A phenylalanine, set between nonpolar side chains and several acidic ones, marked the site addressed on the target, a bacterial addiction module antidote protein of the HigA family. All structures and changes in binding were predicted by computation, and none was confirmed by measurement.

Target sequence: MEREMPPVHPGAVLREDILKEMKLSITKAADGLAVSRKQLSEVVNEVSAISAEMAVRLENGFGVSAEFWLDMQKKYDIWKVKQSGRAGNVRRMHSAEPAA

Starting minibinder, 66 residues: MSARERLYSVLRRYGKLGAYYIIRYLKEHEGVTTLEELFEAAAEYGISEDDFTDEEIEAIDEFLND

That phenylalanine, target F68, met binder I22 and Y25 from helix 2 and binder Y45 from a loop. Binder R4, in helix 1, formed a salt bridge with target E21, while binder R24, in helix 2, paired with target D17 and E21. Each candidate was made from the best design so far, the incumbent, and compared with it.

## Candidate 1: Y21E

Y21E left the design a weaker binder in the prediction. Binder Y21, in helix 2, had rested against target I18 and V64, whereas the glutamate variant could not be placed reliably. A charged carboxylate was probably a poor substitute for a ring on these nonpolar side chains. The starting design remained the incumbent.

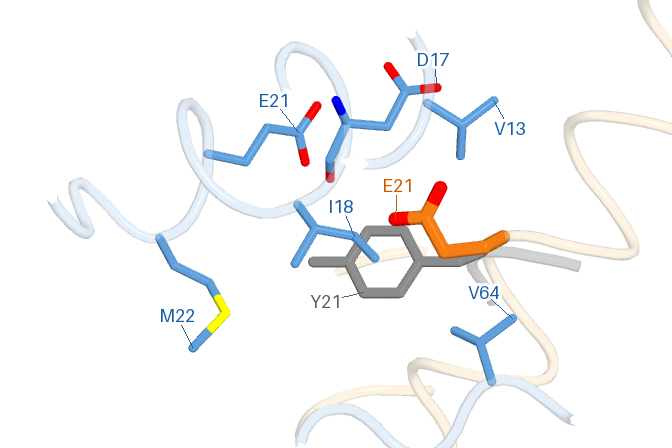
Y21E is shown with the old side chain in gray, the new one in orange, and target residues including I18 and V64 in blue. Here and below, any dashes link polar atoms that lie close in one sampled model; the text goes by what most predictions agree on, which may be fewer bonds.

## Candidate 2: Y25F

The computed effect of Y25F was favorable for binding. In helix 2, binder Y25 had contacted target V8, F68 and M72; phenylalanine kept these partners and added target V13. Removing the hydroxyl plausibly let the ring settle into this hydrophobic patch without burying a polar group. Y25F was carried forward.

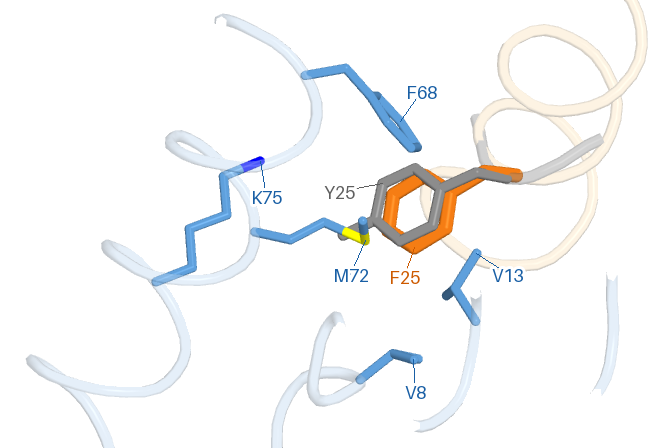
Y25F is shown among target V8, V13, F68 and M72.

## Candidate 3: H29M

For the H29M variant, the predicted strength of binding shrank. Binder H29, in helix 2, had leaned on target V8, and no dependable arrangement emerged with methionine. A flexible chain may have been unable to replace the flat, polar ring, even beside a nonpolar partner. The mutation was dropped.

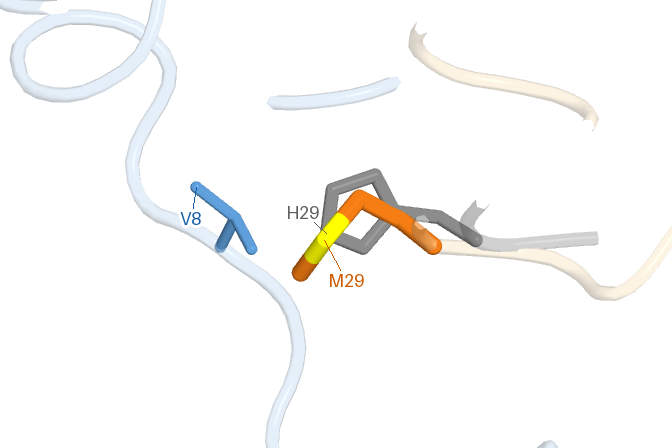
H29M is shown beside target V8.

## Candidate 4: Y45L

Against the incumbent, the modelled binding outcome for Y45L was a loss. Binder Y45 had reached from its loop to lie against target E67 and F68 and hydrogen bond to target D71. Leucine offered neither the ring nor the hydroxyl, a likely cause, although the variant's placement was too uncertain to tell. Tyrosine stayed.

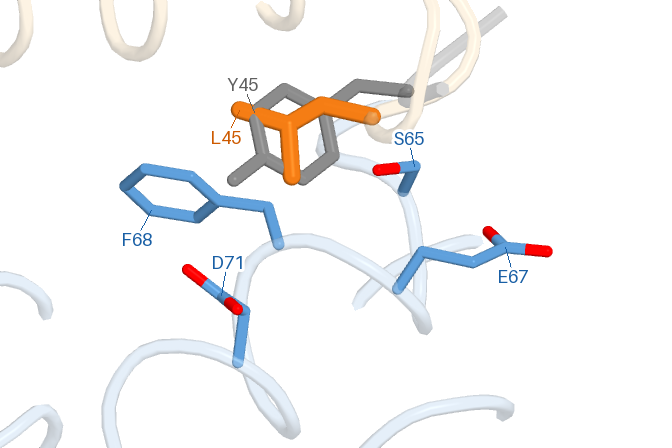
Y45L is shown with target S65, E67, F68 and D71.

## Candidate 5: Y21E

Y21E, now in the design carrying F25, appeared highly detrimental to predicted binding. Binder Y21 here touched target D17 as well as I18 and V64, and glutamate again gave no trustworthy complex. Repulsion from target D17 may have compounded the loss of nonpolar contact. The incumbent was unchanged.

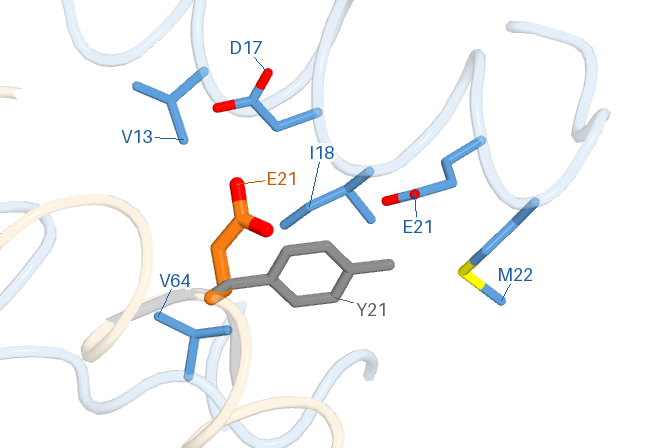
The Y21E variant is laid onto the earlier design's pose, near target D17, I18, E21 and V64.

## Candidate 6: Y21F

The modelled interaction of the Y21F variant gained strength over the incumbent. Binder F21 retained the tyrosine's contacts with target D17, I18 and V64 and also reached target M22. Elsewhere, binder Y20 gained packing and a hydrogen bond with target E21, while binder E30 lost its salt bridge to target K75. Together with the glutamate results, this suggested that binder position 21 suited a ring without a polar tip. Y21F was kept.

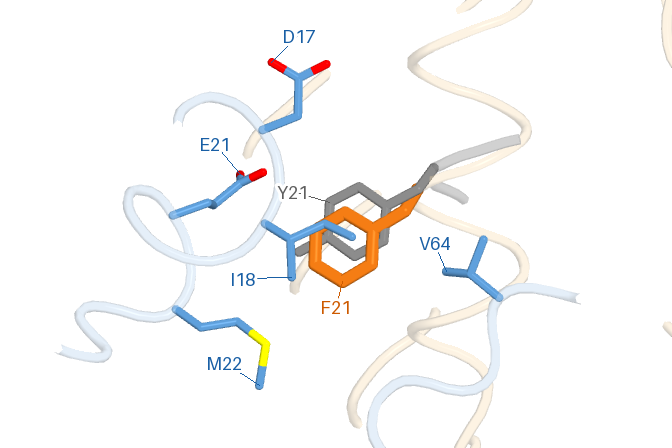
Y21F is shown against target D17, I18, M22 and V64.

## Candidate 7: G18L

G18L was predicted to leave the design a much weaker binder. Binder G18, in helix 2, had only grazed target F62, G63 and V64, and the leucine variant found no reliable binding position. The light contact probably reflected a close approach of the backbones, with no room for a bulky side chain. Glycine was retained.

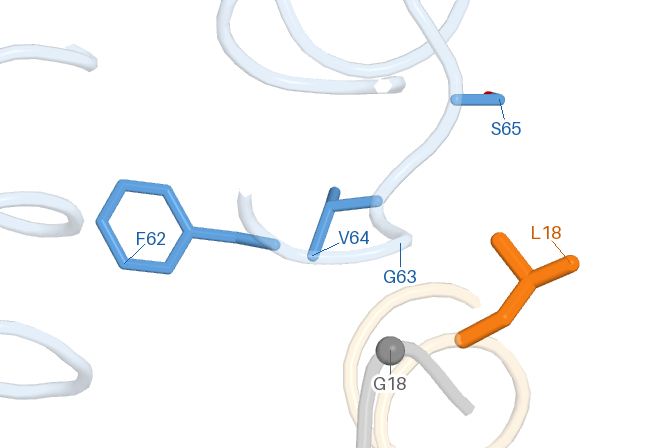
G18L is shown next to target F62, G63, V64 and S65.

## Candidate 8: F21Y+I22L+Y45F

The expected effect of F21Y+I22L+Y45F on binding was strongly unfavorable. The mutations restored the hydroxyl at binder position 21, reshaped the side chain facing target V64 and F68, and removed the hydroxyl that bonded to target D71. The resulting complex was too uncertain to interpret. F21Y reversed an earlier gain, but the shares of these seemingly conservative mutations could not be separated, and none was kept.

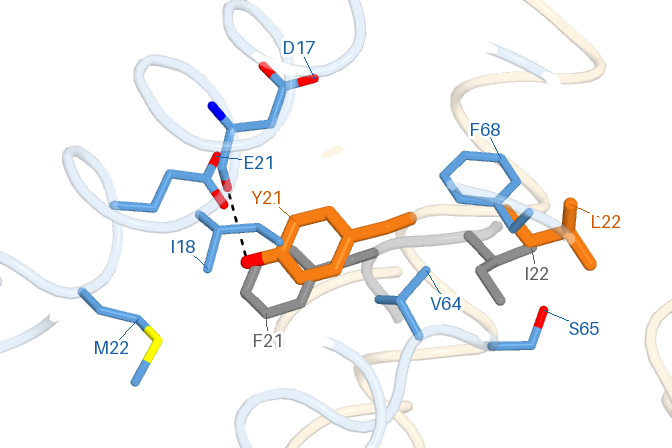
F21Y and I22L are shown with target I18, M22, V64 and F68.

## Candidate 9: Y14H

For the Y14H variant, the computed strength of binding grew substantially. Neither tyrosine nor histidine at this helix 1 position made lasting contact with the target, although binder L17 in helix 2 newly met target M22. An adjustment within the binder was possible, but the contacts did not explain so large a gain. Y14H joined the incumbent.

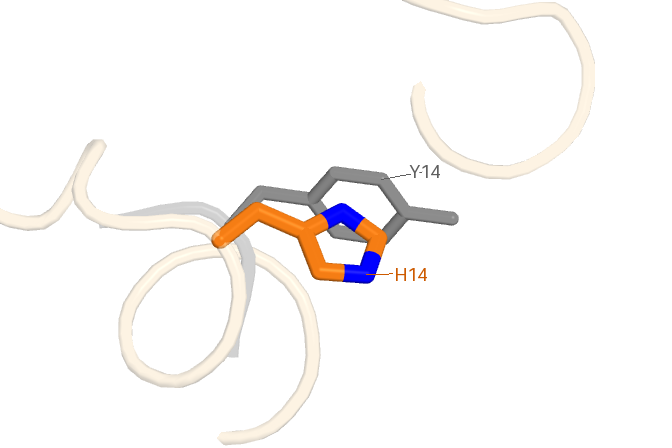
Y14H is shown with no target residue close enough to be drawn.

## Candidate 10: E44K+I47V+E49R

Relative to the incumbent, the predicted binding outcome for E44K+I47V+E49R was a gain. Binder E44 had held a negative charge near target D71, and lysine turned that pairing into a salt bridge. The other loop positions, binder 47 and 49, had no persistent target contact before or after. Charge reversal was the likeliest explanation, though no variant isolated it. All three mutations were carried forward.

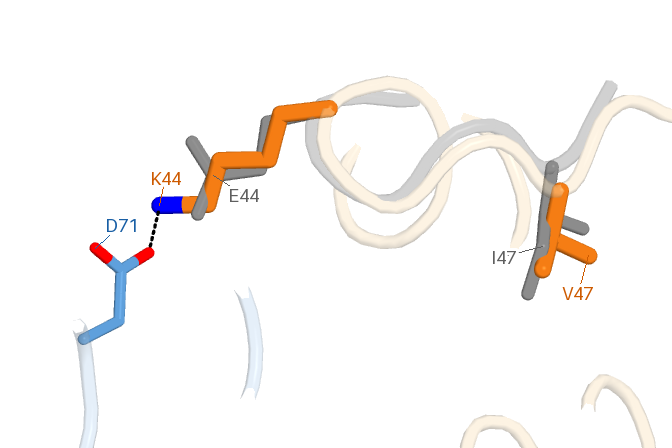
E44K and I47V are shown with target D71.

## Candidate 11: R4H

R4H appeared severely detrimental to modelled binding. Binder R4 had formed a salt bridge with target E21, which histidine merely brushed. Binder R24 also lost its hydrogen bond to the backbone of target D17. Being shorter and mostly uncharged, histidine probably could not serve this acidic patch, and arginine stayed.

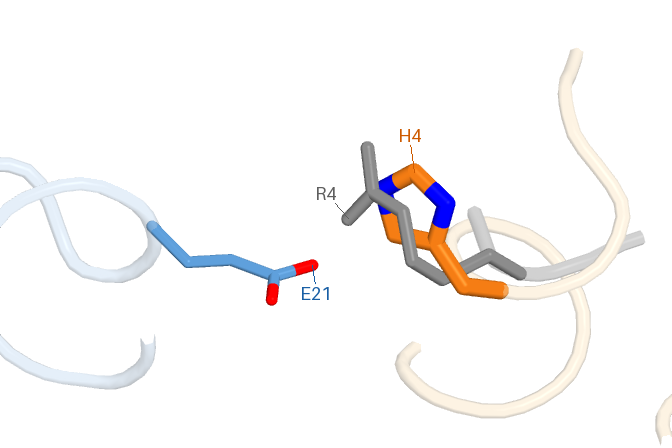
R4H is shown beside target E21.

## Candidate 12: Y8R+F21L+R24D

The computed interaction of the Y8R+F21L+R24D variant lost much strength against the incumbent. In helix 1, binder position 8 traded packing against target E21 for salt bridges with target D17 and E21. Binder L21 kept target D17 and I18 and gained V13, but gave up M22 and V64. Binder D24 held none of the arginine's contacts with target D17 and E21.

The binder also shifted. Its R12 paired with target E21 and its F25 and E30 engaged target K75, while its R4 salt bridge, L17 packing and Y20 hydrogen bond disappeared. The new salt bridges apparently could not offset a smaller hydrophobe and an acid facing acids, though no single cause was isolated. The set was discarded.

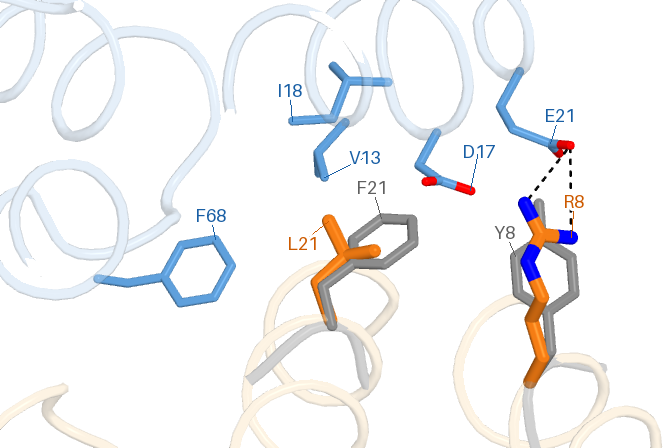
F21L and Y8R are shown with the old binder laid onto the new pose, near target V13, D17, I18 and E21.

## Candidate 13: R24K

R24K left the design a weaker binder by prediction. Lysine preserved the salt bridges to target D17 and E21 but lacked arginine's packing against D17 and its hydrogen bond to that residue's backbone. Positive charge alone therefore seemed insufficient, with the broad guanidinium group probably supplying the extra fit. Binder R24 was retained.

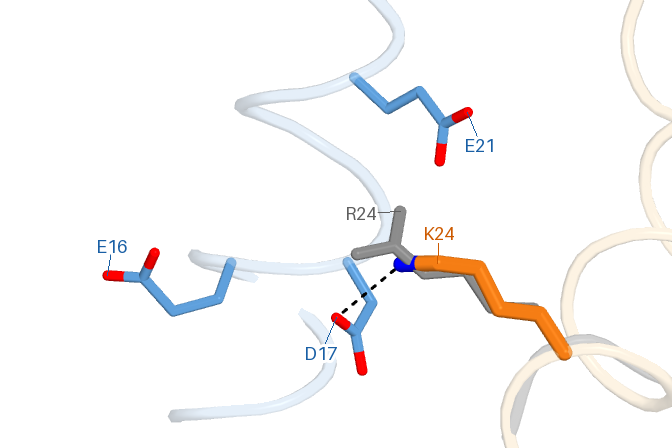
R24K is shown with target E16, D17 and E21.

## Candidate 14: L17W+I22V+K44R

The modelled effect of L17W+I22V+K44R was very unfavorable for binding. Binder W17 touched target M22 as leucine had, while binder V22 kept target F68 but lost V64. Binder R44 maintained the salt bridge to target D71 yet came near the like charge of target K74. Lost packing, repulsion and tryptophan's bulk could each have contributed, and the incumbent stood.

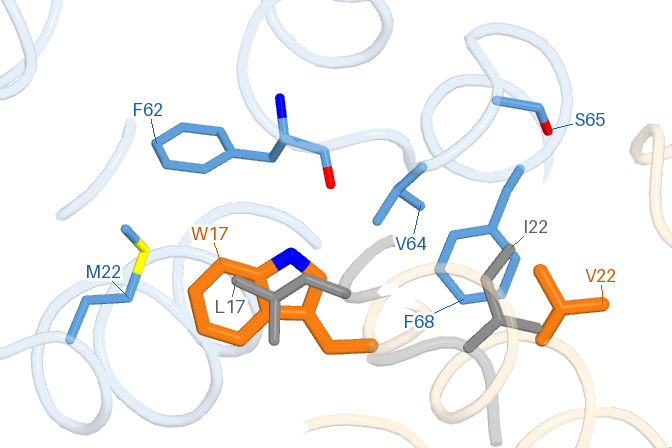
L17W and I22V are shown with target M22, V64 and F68.

## Candidate 15: R4Y

For the R4Y variant, the expected strength of binding shrank sharply. The salt bridge to target E21 vanished, and tyrosine found no stable partner. Binder Y20 lost its packing against target E21, and binder R24 its packing and backbone hydrogen bond with target D17. New links from binder E30 to target K75 and from binder Y45 to target S65 evidently did not compensate. As with R4H, the result suggested that binder R4 supported a wider network, and it was kept.

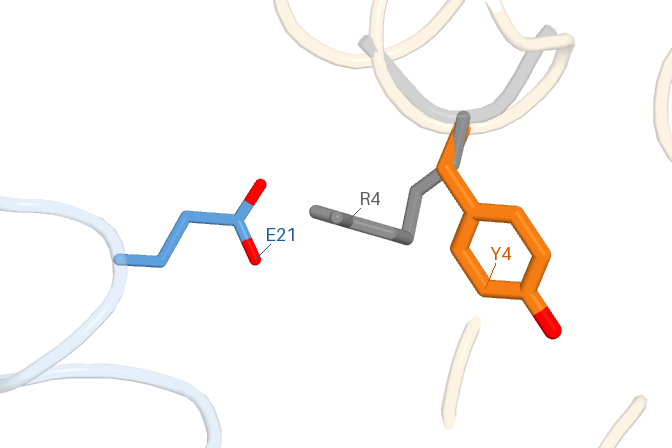
R4Y is shown near target E21.

## Candidate 16: I22F

Compared with the incumbent, the computed binding outcome for I22F was a loss. Binder I22 had contacted target V64 and F68, whereas phenylalanine touched only F68. Binder K44 also came close to the positive charge of target K74. Isoleucine's branched shape probably fitted here better than a larger ring, and I22F was dropped.

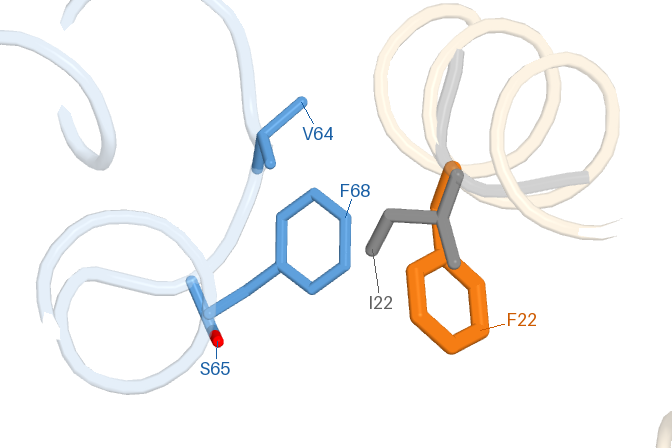
I22F is shown with target V64, S65 and F68.

## The resulting design and the target's preferences

The best design overall was candidate 10, carrying Y14H+Y21F+Y25F+E44K+I47V+E49R. It was predicted to bind far better than the start, and its interface was modelled with confidence.

Final sequence: MSARERLYSVLRRHGKLGAYFIIRFLKEHEGVTTLEELFEAAAKYGVSRDDFTDEEIEAIDEFLND

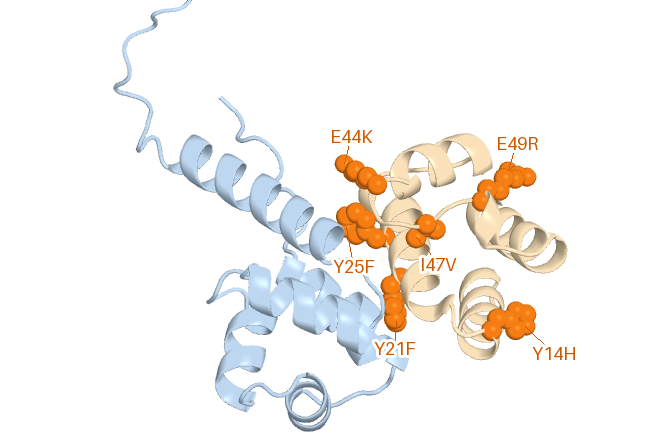
The whole final complex is shown with the target in pale blue, the binder in pale orange, and side chains that differ from the start as orange spheres.

The predictions favored a nonpolar face on binder helix 2. Phenylalanine was preferred to tyrosine at binder position 21, against target I18, M22 and V64, and at position 25, against target V8, V13, F68 and M72. Binder I22 spanned target V64 and F68, and every replacement fared worse, although leucine and valine were tried only alongside other mutations. Glycine was favored over leucine at binder position 18, and histidine over methionine at 29, where the final model showed packing against target V8 and a hydrogen bond to target D17.

Around this face, the predictions favored partners for the target's acids: arginines at binder positions 4 and 24 for the patch formed by target D17 and E21, supported by binder Y20, and binder Y45 and probably K44 for target D71. Histidine was strongly favored at binder position 14, for unclear reasons. The changes to avoid, as modelled, were an acid at binder position 21 and probably at 24, bulk at 18, leucine at 45, and replacement of either arginine, even by lysine at 24.